Student: The target is a DNA alkylation repair protein: MSASLPIILTRLRRLGTQRNIAGMARFGITSKKAFGVGAGPLRLLAKNIGRDHARAHQLWKSGWLEARILAAFIDDPKLVTRRQMNAWVREFDNWAVCDGVCLHLFVKTRFAHEAAVRWCVRKAEFVKRAGFVMMAVLAVHDKEAADSVFRRYLRVIERSATDERNFVKKSVNWALRQIGKRNRRLGKEAMKVARRLAASGSSAARWVGSDAAREFAGKGIG
The starting nanobody, numbered sequentially, is: QVQLVESGGGLVQPGGSLRLSCAASGFTFSDYAMNWYRQVPGQGLEWVTSISSRGSTDYADSVKGRFTVSRDNPKSTVSLQMNSLKPEDTGVYYCMAFSEFMGFEFHWGQGTQVTVSS

The predicted pose of the binder on its target:
Amino acid sequence: MSASLPIILTRLRRLGTQRNIAGMARFGITSKKAFGVGAGPLRLLAKNIGRDHARAHQLWKSGWLEARILAAFIDDPKLVTRRQMNAWVREFDNWAVCDGVCLHLFVKTRFAHEAAVRWCVRKAEFVKRAGFVMMAVLAVHDKEAADSVFRRYLRVIERSATDERNFVKKSVNWALRQIGKRNRRLGKEAMKVARRLAASGSSAARWVGSDAAREFAGKGIG
Amino acid sequence: QVQLVESGGGLVQPGGSLRLSCAASGFTFSDYAMNWYRQVPGQGLEWVTSISSRGSTDYADSVKGRFTVSRDNPKSTVSLQMNSLKPEDTGVYYCMAFSEFMGFEFHWGQGTQVTVSS
């Protein structure tokens, strides 16, 4: 028996705490509709629900932060459409929903690389972030993609590193670091990008490059 | 099973020092930002300081220059050196771990009492 949407929302409300709401706000996770539920309880609830595409849409439409993360856990990647991905990404309003949905659902779809390219050039803060988060998570999770895919991403990263908005800047940096850690060949190329960025006139680009180069040097990359 | 255990609290005179420690287990410590919060009697929970998984630090204005947060990833510990303590620093200090990858994974310790009194 699958739990109904009202039952699931009631469970989320009971699991939430005001202490977690305060912690979320400190880390830049602000939402008018948040219960204060951590990822552990969300994963357990998702396991009990199982895969349910229709329920994922209902949870998403509810507008609650944790319901949307839960939707990502329970949706079926094989049933996710391009239209759904583009609709959901436009509703991202914080980094937790952005990163959580990309990591736990969108990366598993056959549209993942297309989404990375499409979103990274958009103006909206969390749509653009999602593009670079997709690059970062694909670098780790898509074991079969060719180096040429990630070489293209490195070119996009270099052009985009001047965006001063904190949540975009950090995602550009994350994508650069994850690509550089993928293999030795990409590590050499990513280090070259990092060094060029560290010498940039742009404050954001200098930070993106310097931070990445420091990690690569510490790990013997490049 | 996730566990955070604070230690090092106690009674100290104004102007004195204490070093708090938080020992973590049950998760990959190096993936988490570590945080100190305090509960002052009659007030809400107040953020004190954070140290990111990559070592970047930030401090509440009320403690800047007096408190130093540090982490030891091999030992899975975070420490808070508290110098030039004031009576208004009195409270229960909580260690909190926050996942930088999920954004919702919160782990709280049970707290350690710090009392600054003449």
């Amino acid at each position: 028996m699958s739990a109904s949407l009202p039952i699931i929302l009631t469970r989320l409300r009971r699991l939430g705490t005001q202490r977690n709401i305060a912690g979320m706000a400190r880390f830049g996770i602000t939402s008018k509709k948040a219960f204060g539920v951590g990822a552990g309880p969300l994963r357990l609830l998702a396991k009990n629900i199982g895969r349910d595409h229709a329920r994922a849409h209902q949870l998403w439409k509810s507008g609650w932060l944790e319901a949307r993360i839960l939707a990502a856990f329970i949706d079926d990647p094989k049933l996710v459409t391009r239209r759904q991905m583009n609709a959901w990404v436009r509703e991202f309003d914080n980094w937790a929903v952005c990163d959580g949905v990309c990591l736990h659902l969108f990366v598993k779809t056959r549209f993942a690389h297309e989404a990375a390219v499409r979103w990274c050039v958009r103006k909206a803060e969390f749509v653009k972030r999602a593009g670079f988060v997709m690059m970062a998570v694909l670098a780790v999770h898509d074991k079969e993609a060719a180096d040429s895919v990630f070489r293209r991403y490195l070119r996009v990263i270099e052009r985009s590193a001047t965006d001063e908005r904190n949540f975009v800047k950090k995602s550009v940096n994350w994508a650069l670091r994850q690509i550089g850690k993928r293999n030795r060949r990409l590590g050499k190329e990513a280090m070259k990008v990092a060094r060029r960025l560290a010498a940039s006139g742009s404050s954001a680009a200098r930070w993106v490059g310097s931070d990445a180069a420091r990690e690569f040097a510490g790990k013997g990359i490049g | 099973q996730v566990q955070l255990v604070e230690s090092g609290g106690g009674l100290v005179q104004p102007g004195g020092s204490l070093r708090l420690s938080c020992a973590a287990s049950g998760f990959t410590f190096s993936d988490y930002a570590m945080n100190w919060y305090r509960q002052v009697p009659g007030q809400g929970l107040e953020w004190v300081t954070s140290i990111s998984s990559r070592g970047s630090t930030d401090y509440a204005d009320s403690v800047k220059g007096r408190f130093t947060v540090s982490r030891d990833n091999p030992k899975s510990t975070v420490s808070l050196q508290m110098n030039s303590l004031k009576p208004e620093d009195t409270g229960v200090y909580y260690c909190m771990a926050f996942s930088e990858f999920m954004g919702f994974e919160f782990h709280w310790g049970q707290g350690t009492q710090v009392t600054v009194s003449s």

Tutor: Every structure and outcome here is a computed prediction, not a measurement.

Student: The first mutant combines p.Arg54Ser in CDR2 with p.Phe104Trp in CDR3. The nanobody's Arg54 pairs with target Asp211, while its Phe104 nestles among target Met24, Ile29, Ala39 and Ile69. What happens?

Tutor: Predicted binding is weaker, so the start remains the incumbent. Serine loses the salt bridge, and tryptophan loses Ile29 and a backbone hydrogen bond to Ala39. Either could be responsible.

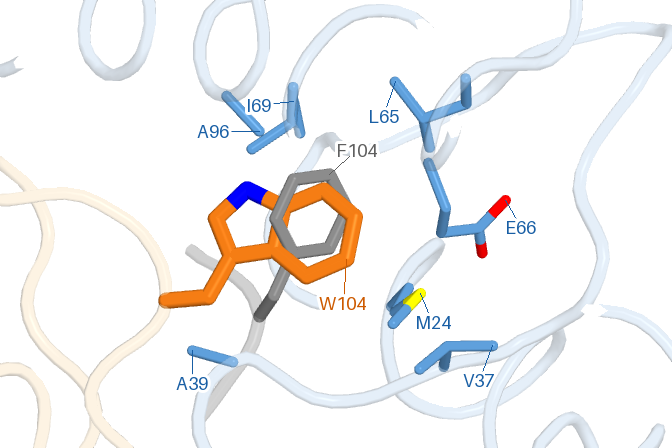
Site of p.Phe104Trp near target Met24, Ala39 and Ile69, with the old side chain gray, the new orange and the target blue. Dashes in these pictures mark polar contacts in a single prediction; the text counts only contacts that most of the models share.

Student: What about p.Met102Gly, where the CDR3 methionine only grazes target Ala39?

Tutor: Computed binding goes up, making this the incumbent. The glycine backbone hydrogen-bonds to target Asp99, and nanobody Phe101 reaches target Lys170. Shedding the side chain probably lets the loop settle closer.

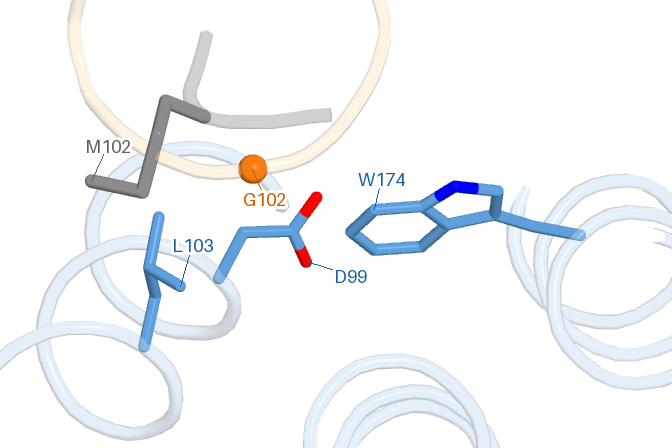
Site of p.Met102Gly near target Asp99 and Trp174, with the old binder overlaid on the new pose.

Student: Next come p.Asn35Val, p.Gly103Asn and p.Phe106Tyr. Asn35, in CDR1, touches target Phe27; Gly103 skims target Gly100; Phe106 lies against target Asn20 and Met24.

Tutor: The calculation is indifferent, and the incumbent stays. Valine and tyrosine keep those partners, while asparagine hydrogen-bonds to target Arg43 and His104. Such exchanges may merely replace bonds to water.

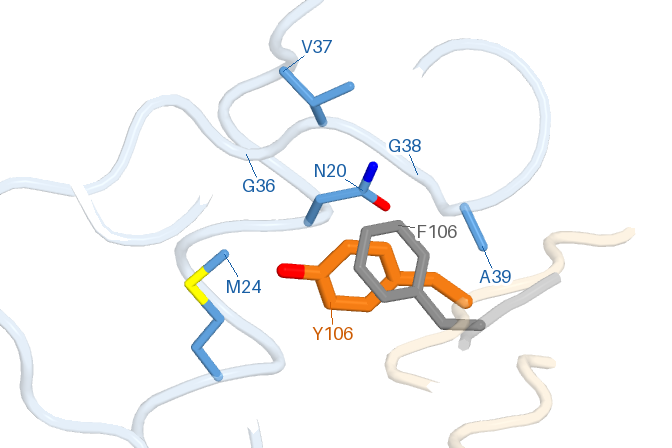
Site of p.Phe106Tyr beside target Asn20, Met24 and Val37.

Student: And p.Gly103Leu with p.Phe104His? The glycine makes little contact, whereas the phenylalanine meets target Met24, Ile29, Leu65 and Ile69.

Tutor: The pair is predicted to be harmless, without displacing the incumbent. Leucine reaches target Ala39, Phe73 and His104. Histidine hydrogen-bonds to the target backbone at Val37 and Ala39 but gives up hydrophobic contacts, so gains and losses may cancel.

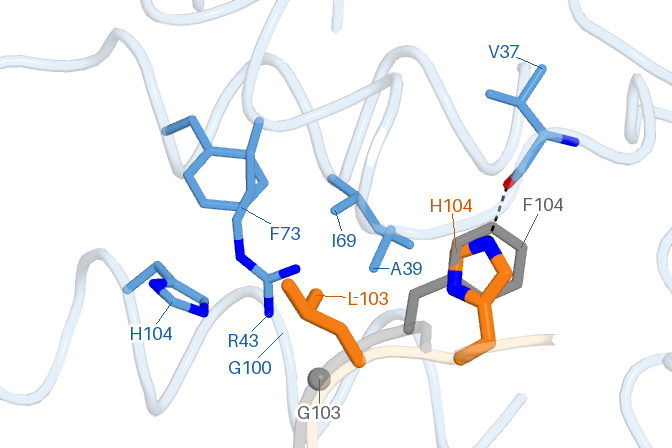
Sites of p.Gly103Leu and p.Phe104His near target Val37, Ala39 and Phe73.

Student: Suppose p.Gly103Leu instead accompanies p.Gly102His, at the glycine bonded to target Asp99?

Tutor: The predicted effect is negative. Leucine again finds target Phe73, but histidine has no stable partner and the Asp99 bond disappears. I suspect position 102 accommodates bulk poorly.

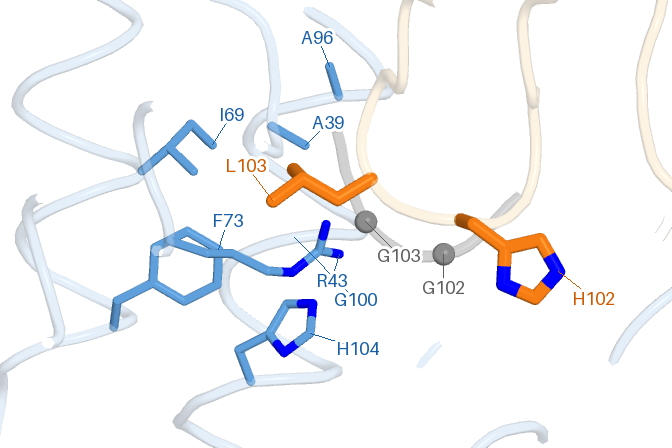
Sites of p.Gly102His and p.Gly103Leu near target Ala39, Ile69 and Phe73.

Student: How does p.Phe98His fare? This CDR3 ring touches target Phe27, Ile29 and Trp95.

Tutor: Computed binding is about level, so the incumbent stands. Histidine retains only Phe27; perhaps a flat ring there suffices.

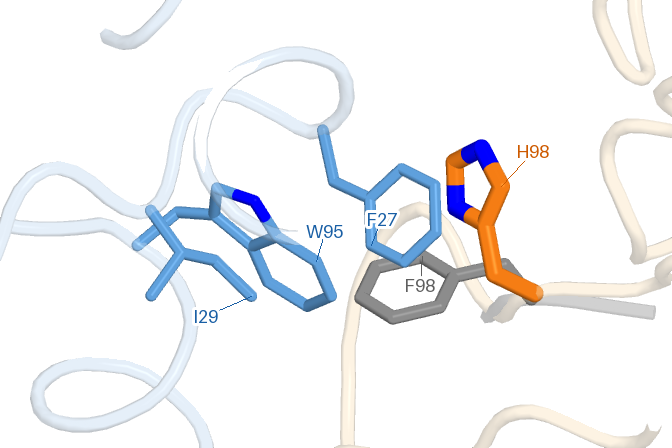
Site of p.Phe98His beside target Phe27, Ile29 and Trp95.

Student: Now p.Ser99Phe, p.Phe101Met and p.Phe106Leu. Ser99 brushes target Trp95, Phe101 meets target Lys170 and Trp174, and Phe106 covers target Asn20, Met24 and Gly38.

Tutor: This mutant is favored by the calculation and becomes the incumbent. Phe99 finds no lasting partner, Met101 keeps Trp174, and Leu106 touches target Asn20 and Gly23. Nanobody Glu100 gains Trp95, and Gly102 switches its bond to target His104. The loop may sit better, but no single mutation can be credited.

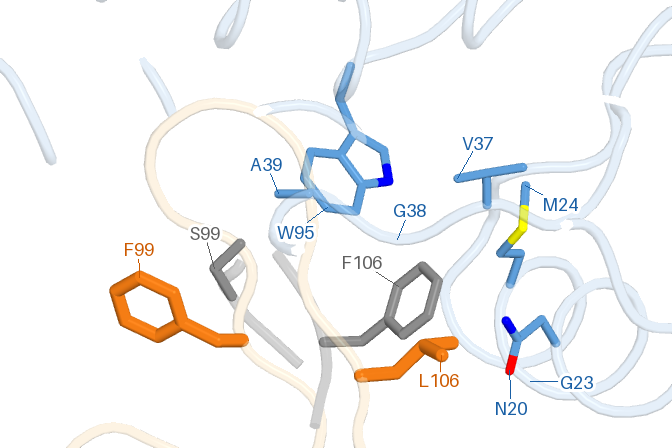
Sites of p.Ser99Phe and p.Phe106Leu near target Asn20, Gly23 and Trp95.

Student: What of p.Arg54Lys with p.Gly102Asp? The arginine pairs with target Asp211, and the glycine bonds to target His104.

Tutor: Predicted binding is much weaker. Lysine preserves the salt bridge and aspartate adds one with target Arg43, yet the His104 bond goes and neighboring contacts shift. Losing glycine's flexibility may cost more than the charge pair returns.

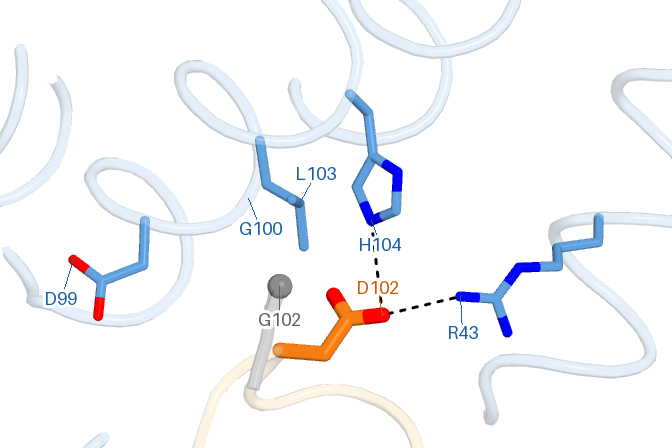
Site of p.Gly102Asp near target Arg43, Asp99 and His104.

Student: What if p.Gly103Leu and p.Phe104His return on this incumbent? Gly103 still makes only glancing contacts; Phe104 touches target Met24, Ile29, Val37 and Ala96.

Tutor: Here the pair is predicted to be helpful, and both carry forward. Leucine lies among target Ala39, Ile69, Phe73 and His104. Histidine keeps most of the old ring's contacts, now including Ile29, and adds a hydrogen bond to the Val37 backbone. The earlier loop changes plausibly let it gain that bond with less sacrifice.

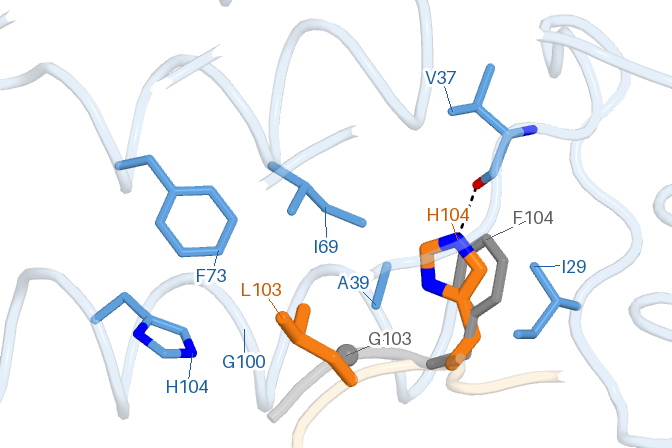
Sites of p.Gly103Leu and p.Phe104His among target Ile29, Val37, Ile69 and Phe73.

Student: Consider p.Ser50Arg, p.Asp58Pro and p.Phe99Tyr. Ser50 and Asp58, in CDR2, graze target Arg26; Phe99 grazes target Trp95.

Tutor: Computed binding goes down. Arginine reaches target Phe27, proline has no steady partner, and tyrosine remains peripheral. Adding positive charge and removing negative charge near Arg26 may hurt, as may proline's rigidity.

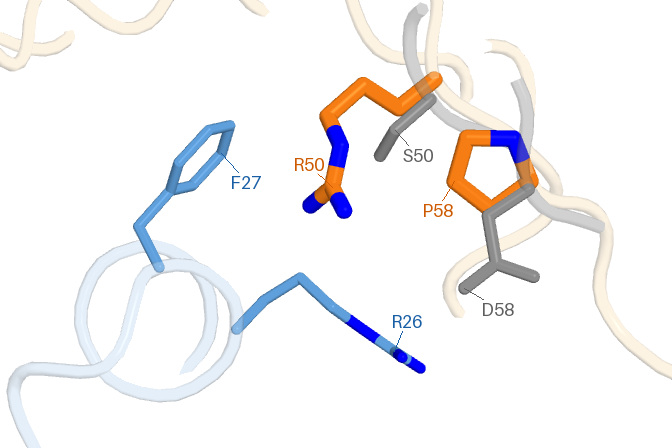
Sites of p.Ser50Arg and p.Asp58Pro near target Arg26 and Phe27.

Student: And p.Asp58Lys with p.Met96Gln? Asp58 is near target Arg26, and Met96, at CDR3's base, lightly touches target Gly23 and Phe27.

Tutor: The calculation disfavors them. Lysine makes no stable contact, and glutamine's are as faint as methionine's. The contacts explain little, though repulsion from Arg26 is possible.

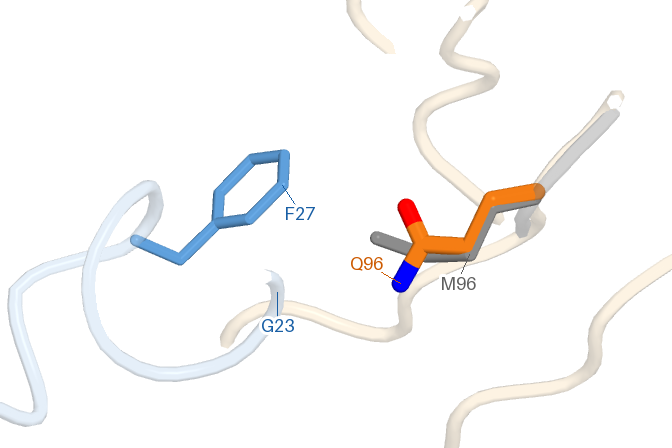
Site of p.Met96Gln near target Gly23 and Phe27.

Student: How about p.Phe98Val alone? The ring now spans target Met24, Phe27 and Trp95.

Tutor: The predicted effect is strongly negative. Valine keeps only Phe27, and nanobody His104 loses target Met24. Since histidine is tolerated in the earlier background, ring shape probably matters more than greasiness, perhaps by supporting the loop.

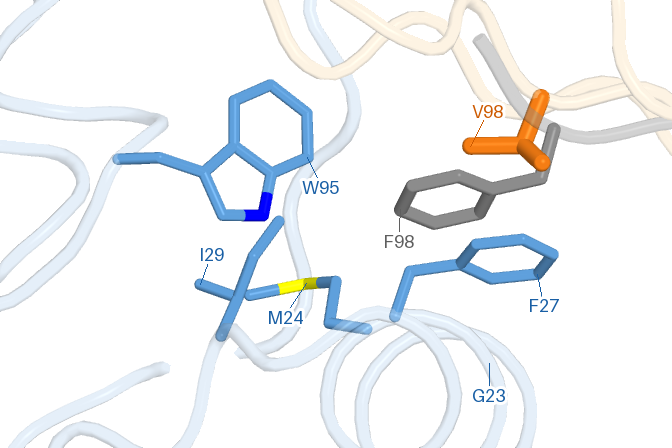
Site of p.Phe98Val among target Met24, Phe27 and Trp95.

Student: Take p.Phe98Ser, p.Phe99Met and p.Gly102Asp. Phe98 has those same partners, Phe99 skims target Trp95, and Gly102 bonds to target Asp99 and Gly100.

Tutor: Computed binding drops sharply. Methionine stays marginal, and aspartate keeps the backbone bonds while adding one to target His104. Serine holds only target Phe27, echoing valine, so the missing ring is a likely contributor.

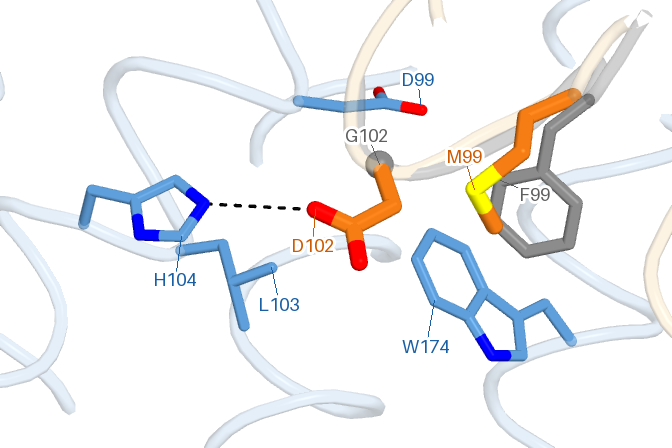
Sites of p.Phe99Met and p.Gly102Asp near target Asp99, His104 and Trp174.

Student: Then p.Ala33Tyr, p.Glu100Met and p.Leu106Ser? Ala33, in CDR1, and Glu100 both touch target Phe27; Glu100 also pairs with target Lys170; Leu106 rests against target Asn20.

Tutor: These are predicted to be very harmful. Tyrosine and methionine keep Phe27, and serine hydrogen-bonds to Asn20, but the Lys170 salt bridge vanishes, along with the loop's bonds to target Asp99 and Val37. Lost charge pairing, lost hydrophobic cover or crowding could each contribute.

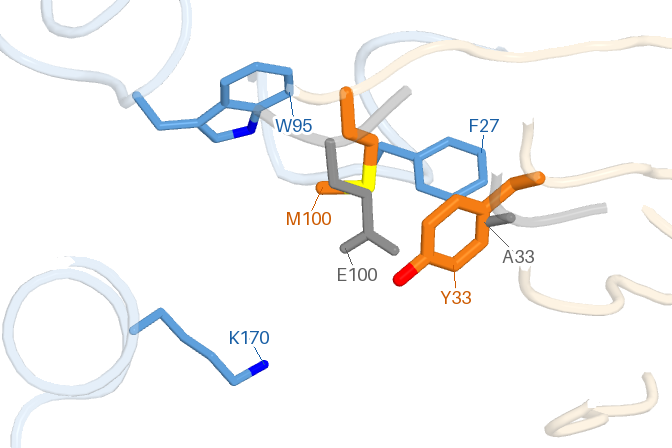
Sites of p.Ala33Tyr and p.Glu100Met near target Phe27, Trp95 and Lys170.

Student: What about p.Leu103Ser with p.Leu106Phe? Leu103 contacts target Ala39, Ile69, Phe73 and His104, and Leu106 contacts target Asn20.

Tutor: Predicted binding is weaker. Phenylalanine adds target Met24 and Gly38, but serine offers just a hydrogen bond to target His104. Vacating the hydrophobic patch probably costs something.

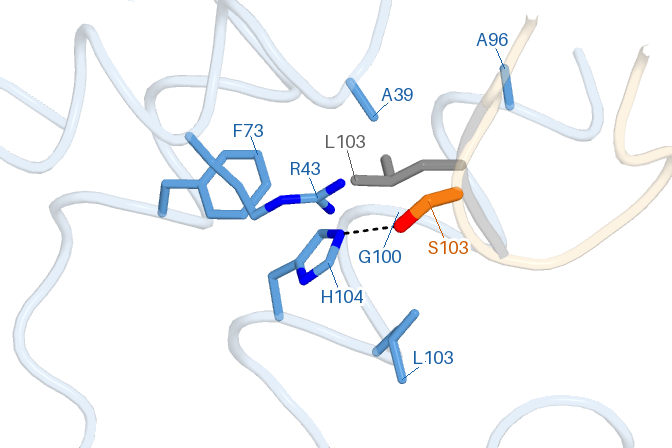
Site of p.Leu103Ser near target Ala39, Phe73 and His104.

Student: And p.Leu103Glu with p.Leu106Phe, replacing the same leucines?

Tutor: Again the predicted effect is negative. Glutamate pairs with target Arg43 but loses Ile69 and Phe73, suggesting that charge cannot replace this packing. However, both mutants share Phe106, and in both the nanobody's His104 loses target Met24, so either position may be responsible.

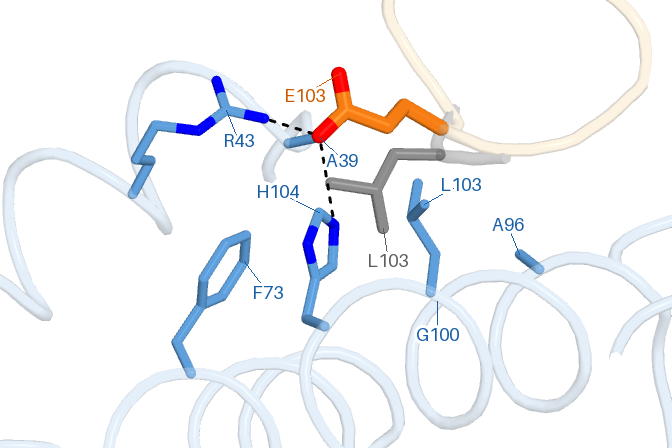
Site of p.Leu103Glu near target Arg43, Phe73 and His104.

Student: How do p.Arg54Leu and p.Met101Tyr do? The arginine pairs with target Asp211, close to positively charged Arg177; the methionine leans on target Trp174.

Tutor: They are disfavored by the calculation. Tyrosine keeps Trp174 and adds target Lys170, but leucine cannot form the salt bridge, and nanobody His104 loses its backbone bond to target Ala39. Those losses may outweigh the added contact.

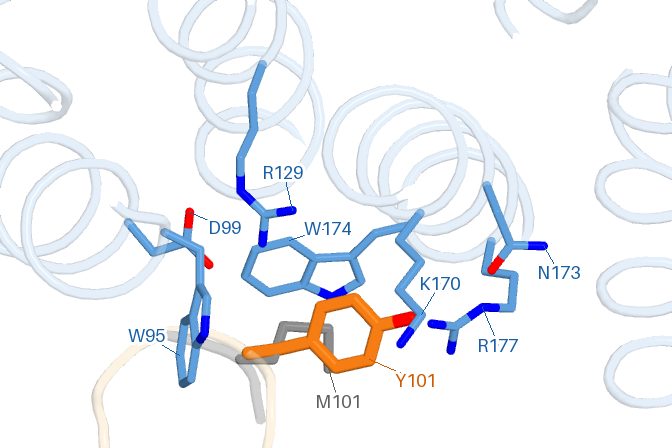
Site of p.Met101Tyr near target Lys170, Trp174 and Arg177.

Student: And p.Leu106Asn alone, at the leucine against target Asn20?

Tutor: Computed binding goes down steeply. Asparagine only brushes Asn20, and nanobody His104 loses target Gly38 and its Ala39 bond. As the two side chains are similar in size, hydrophobic character probably helps seat the loop.

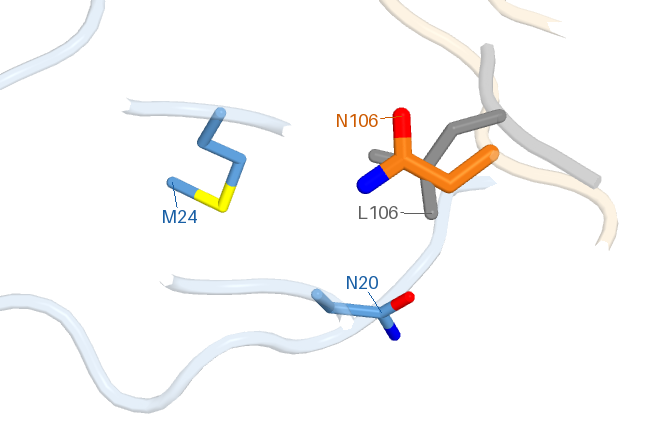
Site of p.Leu106Asn beside target Asn20 and Met24.

Student: Which design comes out best?

Tutor: The incumbent carrying p.Ser99Phe, p.Phe101Met, p.Met102Gly, p.Gly103Leu, p.Phe104His and p.Phe106Leu. Its predicted binding is far stronger than the start's, with a confidently modelled interface: QVQLVESGGGLVQPGGSLRLSCAASGFTFSDYAMNWYRQVPGQGLEWVTSISSRGSTDYADSVKGRFTVSRDNPKSTVSLQMNSLKPEDTGVYYCMAFFEMGLHELHWGQGTQVTVSS

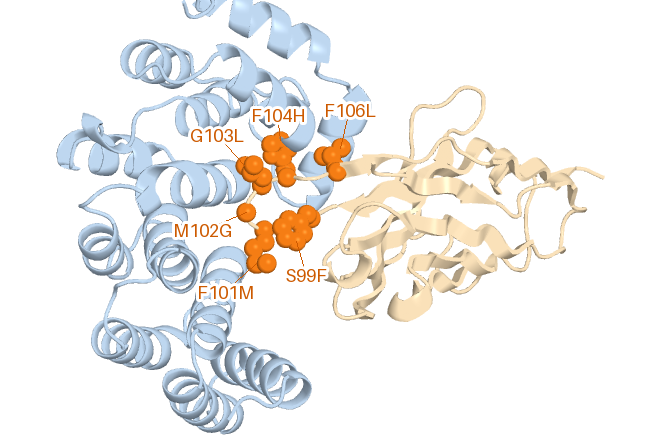
The final complex, with the target pale blue, the binder pale orange and the changed side chains as orange spheres.

Student: What does this target want from a binder?

Tutor: The predictions favor a closely seated CDR3. Single mutations support a ring at 98 against target Phe27, glycine at 102, and a hydrophobic residue at 106 by target Asn20. Combined mutations support Leu103 against target Ile69 and Phe73, paired with a His104 that bonds to the target backbone, depending on the surrounding loop.

Around these, the nanobody's Met101 meets target Trp174, its Arg54, Glu100 and Glu105 pair with target Asp211, Lys170 and Arg43, and its framework Leu45, Trp47 and Trp108 cover the helix bearing target Arg19 and Arg26.

The predictions argue against shrinking 98 to valine or making 106 small and polar. More tentatively, they discourage side chains at 102, polar replacements for Leu103, replacing Arg54, and positive charge near target Arg26.